Point mutations in a minibinder against a GCN5-related N-acetyltransferase

The target is a GCN5-related N-acetyltransferase, from a family of enzymes that transfer acetyl groups from acetyl-CoA. The site runs along a helical surface, acidic at one end and basic at the other, and extends onto a neighbouring strand and loop.

Target sequence: MFTCKTTNMHEDFCALTHALDLELNRRYGKEQALYDKHNVLDPIETALIGYEDNLPVACGCFKKIDDTTVEIKRMFVQPNYRRRGLSSRLLLELHAWAEECGFLYAQLETGKGQPEAIALYTKMGYAVIPNYAPYVGMENSVCMRKVLRS

Starting binder, 63 residues: MDLSGTESLTPEEKARAERLMKKGRILGWFQNKEDAFRYFRKFFPQLTEEELERLYQAFLAEQ

This is the structural model for those sequences.
Amino acid sequence: MFTCKTTNMHEDFCALTHALDLELNRRYGKEQALYDKHNVLDPIETALIGYEDNLPVACGCFKKIDDTTVEIKRMFVQPNYRRRGLSSRLLLELHAWAEECGFLYAQLETGKGQPEAIALYTKMGYAVIPNYAPYVGMENSVCMRKVLRS
Amino acid sequence: MDLSGTESLTPEEKARAERLMKKGRILGWFQNKEDAFRYFRKFFPQLTEEELERLYQAFLAEQ
């Protein structure tokens, strides 16, 4: 896998995150996860795209939450490219990038219905924490946090 | 690819649409018309329903 550092406006990143939204919609039976152009509020300049066979097959990004913490967002791997360690390779690079920027912690939210994701993050050194905003009170959300190496 | 009838798109947007369709054919993003329309609307929100249909027909014809 070849990785490319980019922004959340890159056409390949947008296509992959839309594929993620469609998959989530199929799982939960709603169009609620679809991205609306008019509701894009925050640029993210710390995004990764993973390429295999000259195709965009994986993505992820991080966003600053505060002076010490980033949130990992938009992690996705195309179905036919899963179970090849691509998510782990992207996470390692995102963590290294966040550490280079001076952050001490990475955190994320995932669904209780995503046991493979929870297992991956646990293997990567994340631990479950109390839900943080906006996930406070969302019973199906699992929030997790990792101490980045310093 | 013949994208006549999608005049809401600039030449640059037509090229972007062609790249999107090529990747989506390989990666399975356009498994049905409903998914294809969701993708096209995401990237080209200005498209009319008629233009969406023409874009999808171009995708089907370009094997």

On the target, the helical surface stretches from Glu11 and Asp12, past Cys14, Ala15, His18, Ala19 and Leu22, to Arg26. The strand supplies Leu55 and Pro56, and the loop Gln78.

All structures and binding changes are computed assessments of each variant's interface, not measurements. Each candidate carries one mutation in the binder and is compared with the baseline, the best design so far, which is initially the starting binder.

(1) Mutating Tyr39 to Gln makes for a worse predicted binder. Tyr39, in the binder's second helix, lies against target Ala15, His18, Ala19 and Leu22 and hydrogen bonds to the backbone of both alanines. The Gln variant cannot be placed reliably on the target. Gln can still form hydrogen bonds, so the missing aromatic ring is the likelier cause.

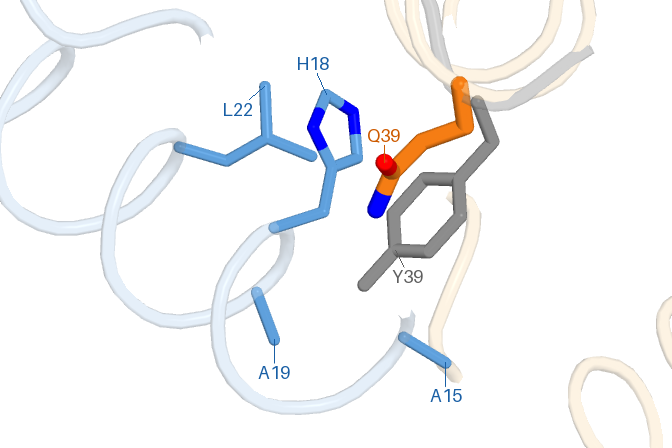
Tyr39 to Gln, overlaid on the earlier design's pose, with the old side chain gray, the new one orange, and target Ala15, His18, Ala19 and Leu22 blue. Each close-up shows one of several predicted models, with close polar atoms joined by dashes; the description keeps to bonds found in a majority of the models.

(2) After Phe43 is mutated to Leu, the binder is expected to show a large loss in affinity. Phe43, also in the second helix, covers target Cys14 and Ala15, whereas the Leu variant has no well-defined binding mode. Leu is hydrophobic but smaller, and may be unable to cover these short target side chains as a broad ring does.

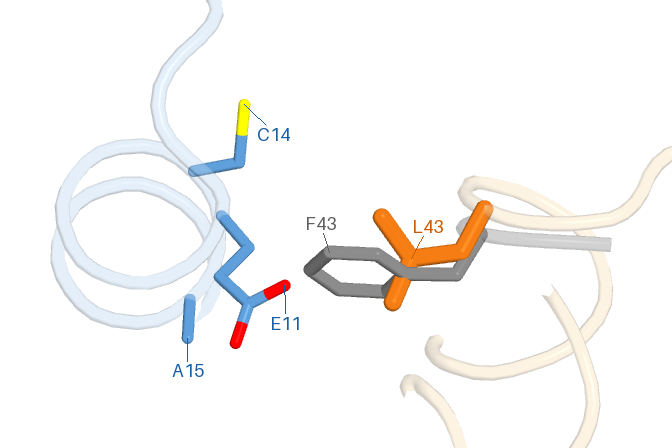
Phe43 to Leu beside target Glu11, Cys14 and Ala15.

(3) Relative to the baseline, Leu27 to Ile greatly weakens the modelled association. From the binder's first helix, Leu27 nestles against target Leu55, Pro56 and Gln78, and its backbone hydrogen bonds to Gln78. With Ile, the arrangement of the complex is uncertain. The two residues are isomers, which points to shape: Ile branches closer to the backbone and may fit poorly here.

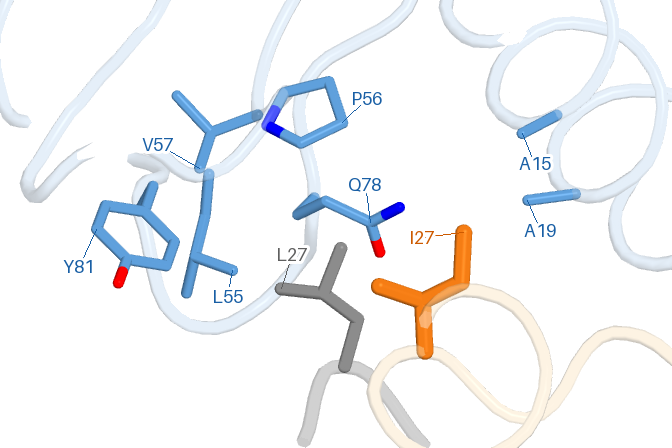
Leu27 to Ile among target residues including Leu55, Pro56, Gln78 and Tyr81.

(4) With Trp29 changed to Tyr, the target is predicted to be engaged far worse than by the baseline. Trp29 sits in the loop between the binder's first two helices, touching target Ala15 and hydrogen bonding to Gln78. No dependable complex emerges for Tyr. Its smaller ring and differently placed donor may fail to reproduce these contacts in this baseline.

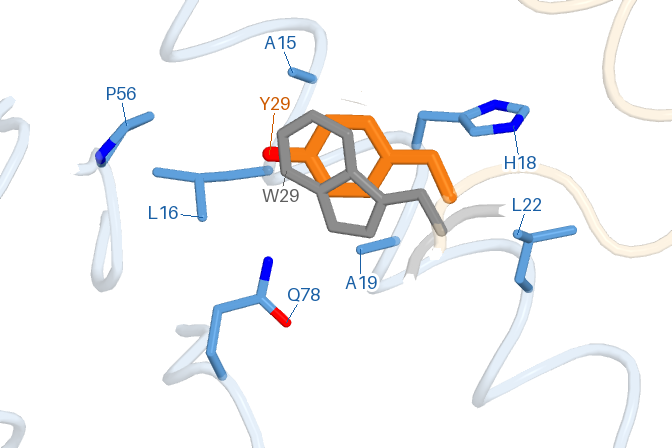
Trp29 to Tyr with nearby target residues, including Ala15, Ala19, Pro56 and Gln78.

(5) The binder is changed by mutating Arg16 to Tyr, and predicted binding is severely impaired. Arg16, in the first helix, rests against target Glu11, while the variant's contacts cannot be assigned with confidence. Replacing a flexible cation with a neutral ring probably removes a useful attraction to the acidic end of the site.

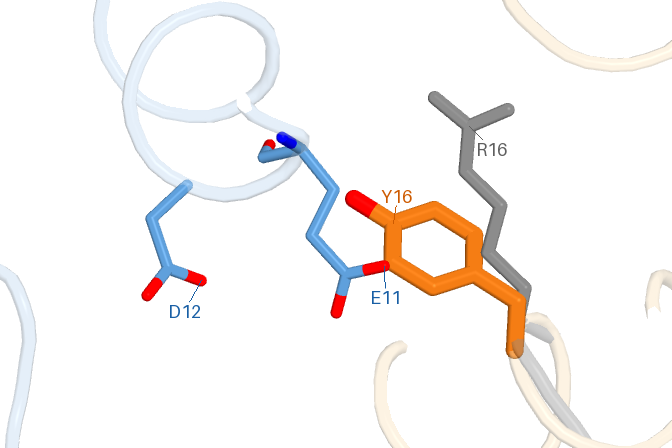
Arg16 to Tyr, overlaid on the earlier design's pose, near target Glu11 and Asp12.

(6) The Arg19 to Lys variant has about the same predicted affinity as the baseline, which is retained. Arg19, in the binder's first helix, forms a salt bridge with target Glu11, but Lys makes no persistent target contact. Binder Lys23 also loses its bridge to Glu11, while binder Arg16 gains one. The neighbouring cations appear able to compensate for one another.

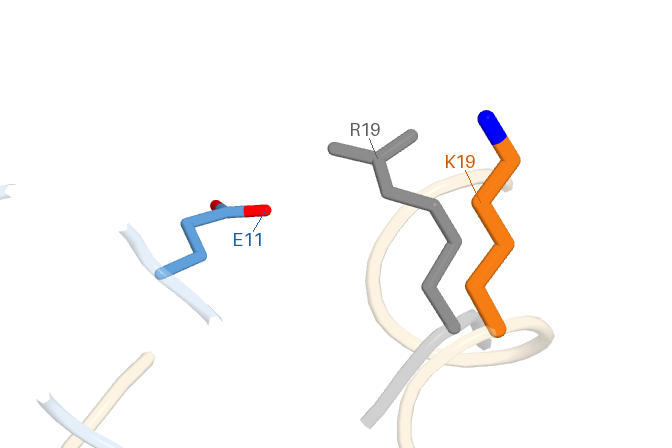
Arg19 to Lys and target Glu11.

(7) Mutating Arg19 to Met makes for a weaker binder in the prediction. Met cannot form the salt bridge to target Glu11, and the variant's placement is unresolved. Since Lys is tolerated without that bridge, positive charge in this region probably matters more than the particular ion pair.

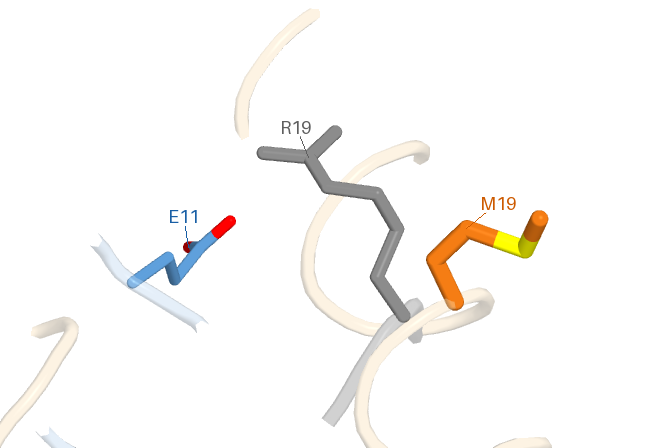
Arg19 to Met and target Glu11.

(8) After Leu27 is mutated to Val, computed affinity falls far below that of the baseline. Leu contacts target Leu55, Pro56 and Gln78, but Val yields no trustworthy arrangement to compare. Val shares the early branching of Ile and is shorter, so it may both reach the target strand poorly and be less comfortable in a helix.

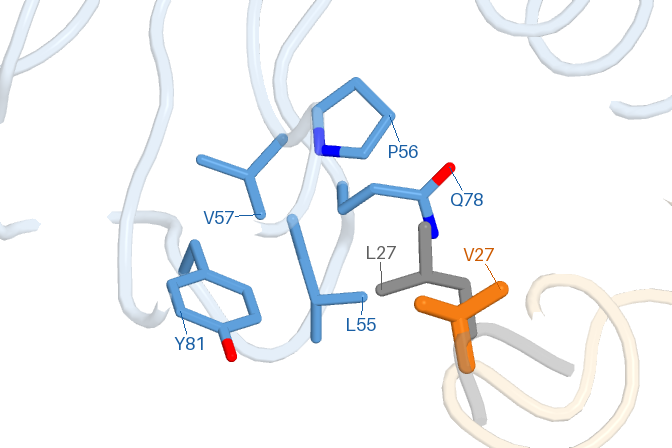
Leu27 to Val, overlaid on the earlier design's pose, with target Leu55, Pro56, Val57, Gln78 and Tyr81.

(9) Relative to the baseline, Phe43 to Asn sharply weakens the predicted association. A small polar amide replaces the ring over target Cys14 and Ala15, and the binder's position becomes uncertain. Together with the Leu result, this suggests that the patch calls for a large, flat, nonpolar side chain.

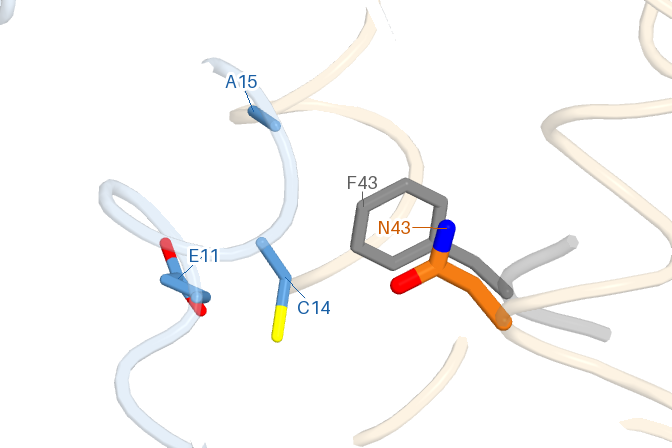
Phe43 to Asn beside target Glu11, Cys14 and Ala15.

(10) With Lys23 changed to His, modelled engagement of the target is far worse. Lys23 extends from the binder's first helix to form salt bridges with target Glu11 and Asp12 and to lean on Pro56. The His complex is too uncertain to inspect. His is shorter and mostly uncharged at neutral pH, so it probably lacks both the reach and the charge for these carboxylates.

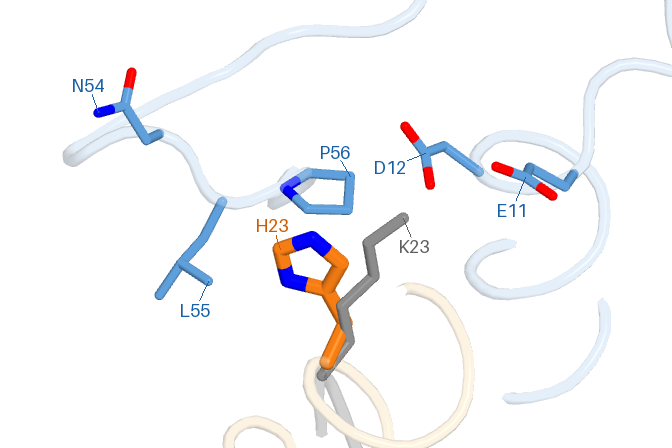
Lys23 to His with target Glu11, Asp12, Asn54, Leu55 and Pro56.

(11) Leu27 is mutated to Phe, and a large impairment of predicted binding follows. The fit of Leu against target Leu55, Pro56 and Gln78 gives way to a poorly defined complex. Larger, smaller and isomeric hydrophobic replacements all fare badly, suggesting that this position depends on the particular shape of Leu.

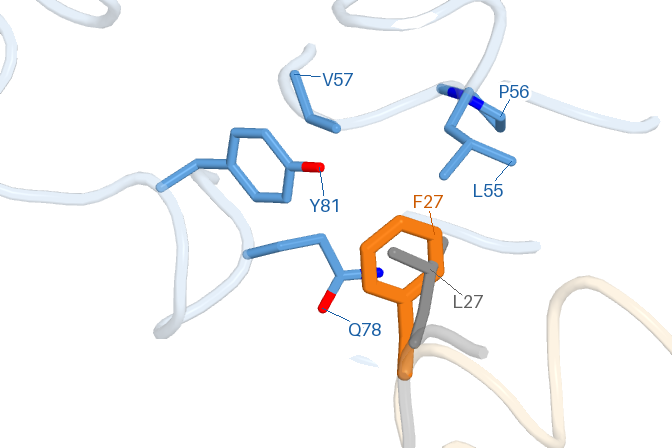
Leu27 to Phe with target Leu55, Pro56, Val57, Gln78 and Tyr81.

(12) The Trp29 to Gly variant shows a large loss in predicted affinity. Gly has no side chain to meet target Ala15 or hydrogen bond to Gln78, and no clear binding mode is found. Beyond removing contact surface, it may make the binder's loop too flexible.

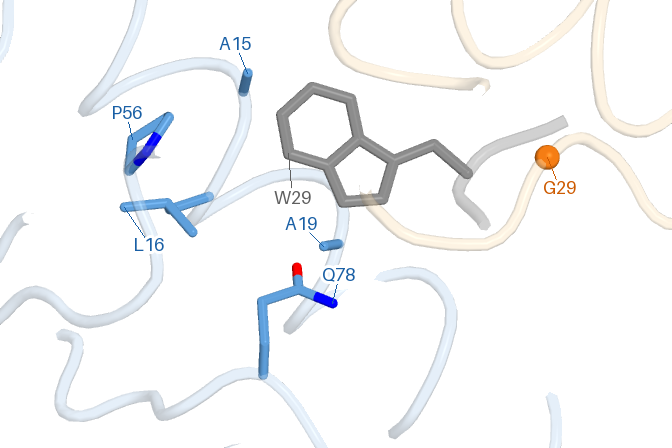
Trp29 to Gly, overlaid on the earlier design's pose, with target Ala15, Leu16, Ala19, Pro56 and Gln78.

(13) Mutating Tyr39 to Phe makes for a better predicted binder, which becomes the baseline. The ring stays against target Ala15 and His18 but gives up the backbone hydrogen bonds and its contacts with Ala19 and Leu22. Elsewhere, binder Arg16 gains a salt bridge to target Glu11. The local contacts alone do not explain the gain. Possibly the hydroxyl costs more to bury than it recovers from a helical backbone that is already hydrogen bonded.

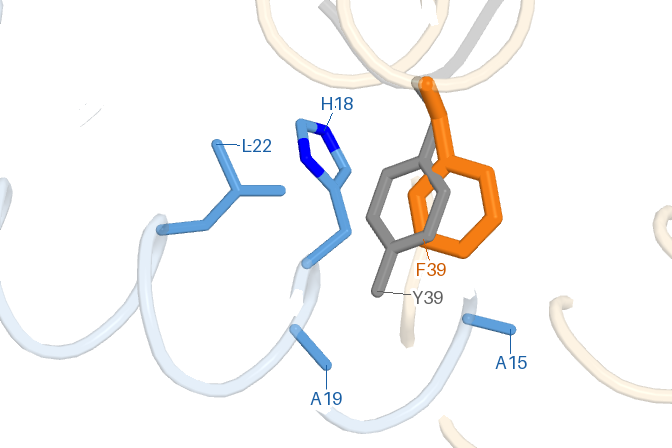
Tyr39 to Phe with target Ala15, His18, Ala19 and Leu22.

(14) After Asp35 is mutated to Glu, the binder is expected to show a large gain in affinity, and the new baseline carries both Glu35 and Phe39. In the second helix, either acid touches target Leu22 and forms a salt bridge with Arg26, but Glu also lies along Arg26. Binder Leu20, Gln31 and Phe39 gain contacts with target Glu11, Arg26 and Leu22, respectively. Meanwhile, binder Lys23 loses its bridge to Glu11, and binder Leu27 and Trp29 lose their hydrogen bonds to target Gln78. The extra methylene may let the interface settle more snugly while preserving the ion pair.

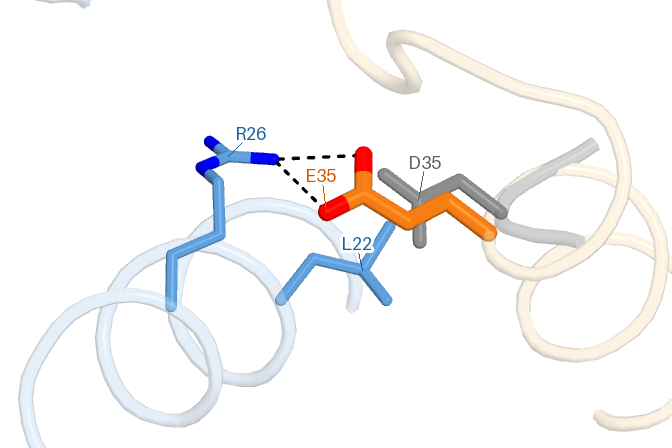
Asp35 to Glu with target Leu22 and Arg26.

(15) Relative to the new baseline, Glu35 to Phe greatly weakens the computed association. Phe meets target His18 instead of Leu22 and Arg26, the salt bridge disappears, and the binder moves. Binder Trp29 and Phe39 pick up target Leu16 and Cys14, but binder Arg19, Trp29 and Gln31 lose their links to Glu11, Ala19 and Arg26, respectively. The acid appears to hold the binder in register along the target helix.

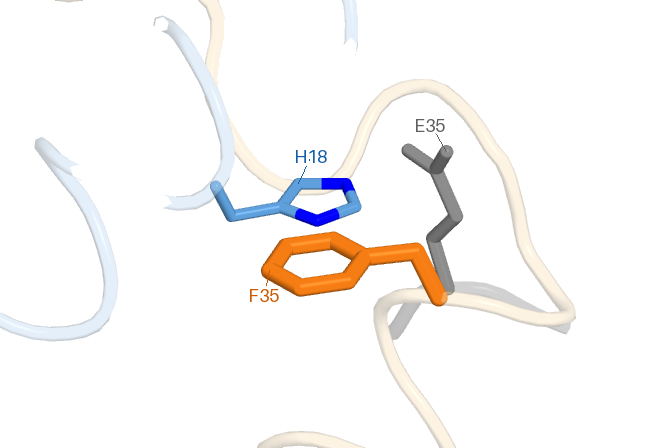
Glu35 to Phe near target His18, with the old binder overlaid on the new pose.

(16) With Lys23 changed to Val, the target is predicted to be engaged far worse than by the baseline. Val keeps the contact with target Pro56 but cannot pair with Asp12. The binder repositions: its Arg19 switches from target Glu11 to Asp12, its Arg16 no longer rests on Glu11, and its Leu27 trades Leu55 for Ala15. A new backbone hydrogen bond from binder Ile26 to target Gln78 evidently does not compensate. As with His, the loss of a long cation is the likely cause.

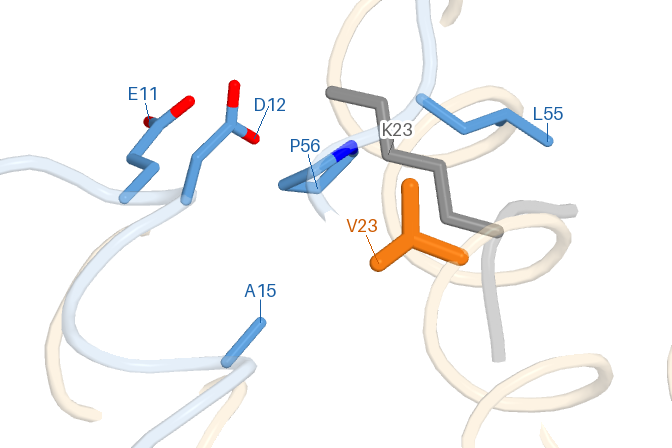
Lys23 to Val with target Glu11, Asp12, Ala15, Leu55 and Pro56.

(17) Trp29 is mutated to Tyr in the current baseline, with essentially no net effect on predicted binding, so Trp stays. Trp here touches target Ala15, Ala19 and Pro56, while Tyr keeps only Ala15. The same mutation is very costly in candidate 4. It may be tolerated now because Trp29 no longer hydrogen bonds to target Gln78, or because Glu35 and Phe39 give the binder more support elsewhere.

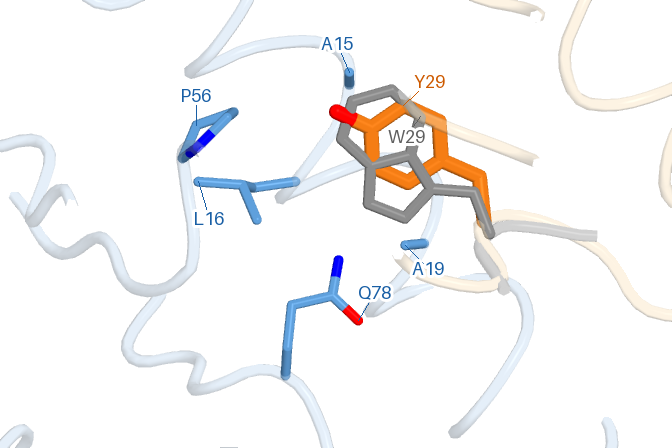
Trp29 to Tyr with target Ala15, Leu16, Ala19, Pro56 and Gln78.

(18) The Gln31 to Pro variant loses predicted affinity and is not carried forward. Gln31, in the binder's loop, leans on target Arg26, whereas Pro has no consistent partner. Binder Leu20, Trp29 and Arg38 lose contact with target Glu11, Ala19 and Leu22, respectively, although binder Lys23 regains its bridge to Glu11. Pro restricts the backbone and may reshape the loop, which would account for these scattered changes.

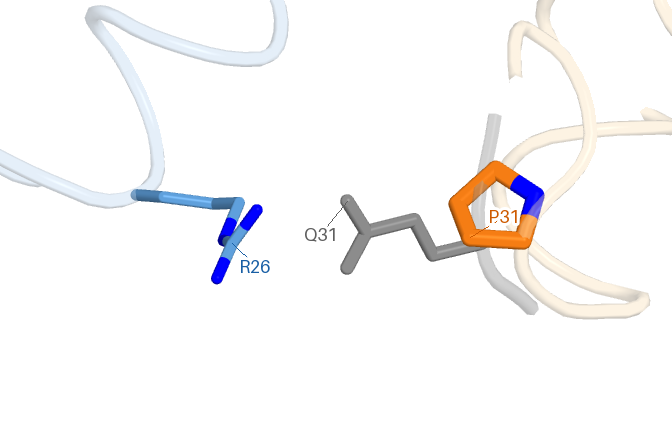
Gln31 to Pro and target Arg26.

The best design overall is candidate 14, which combines Tyr39 to Phe with Asp35 to Glu. Its interface is modelled with confidence, and it is predicted to bind far better than the starting binder.

Final binder: MDLSGTESLTPEEKARAERLMKKGRILGWFQNKEEAFRFFRKFFPQLTEEELERLYQAFLAEQ

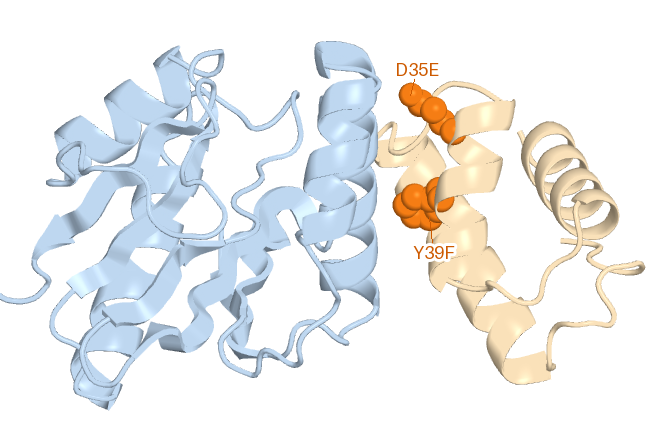
The whole final complex, with the target pale blue, the binder pale orange, and the mutated side chains Glu35 and Phe39 as orange spheres.

Against this target, the predictions favor complementary charges at both ends of a closely fitted nonpolar centre. Binder positions 16, 19 and 23 do best with long cations facing target Glu11 and Asp12, and either Arg or Lys serves at 19. At the other end, position 35 prefers Glu to the shorter Asp opposite target Arg26, supported by binder Gln31.

In the centre, the predictions favor Phe at binder positions 39 and 43, over target Ala15 and His18, and Leu at 27, against target Leu55, Pro56 and Gln78. Position 29 suits a large aromatic residue, with Trp safer than Tyr across backgrounds. The changes to avoid are neutral replacements at the charged positions, polar amides in place of the central rings, Leu at 43, β-branched or bulkier residues at 27, Gly at 29 and Pro at 31.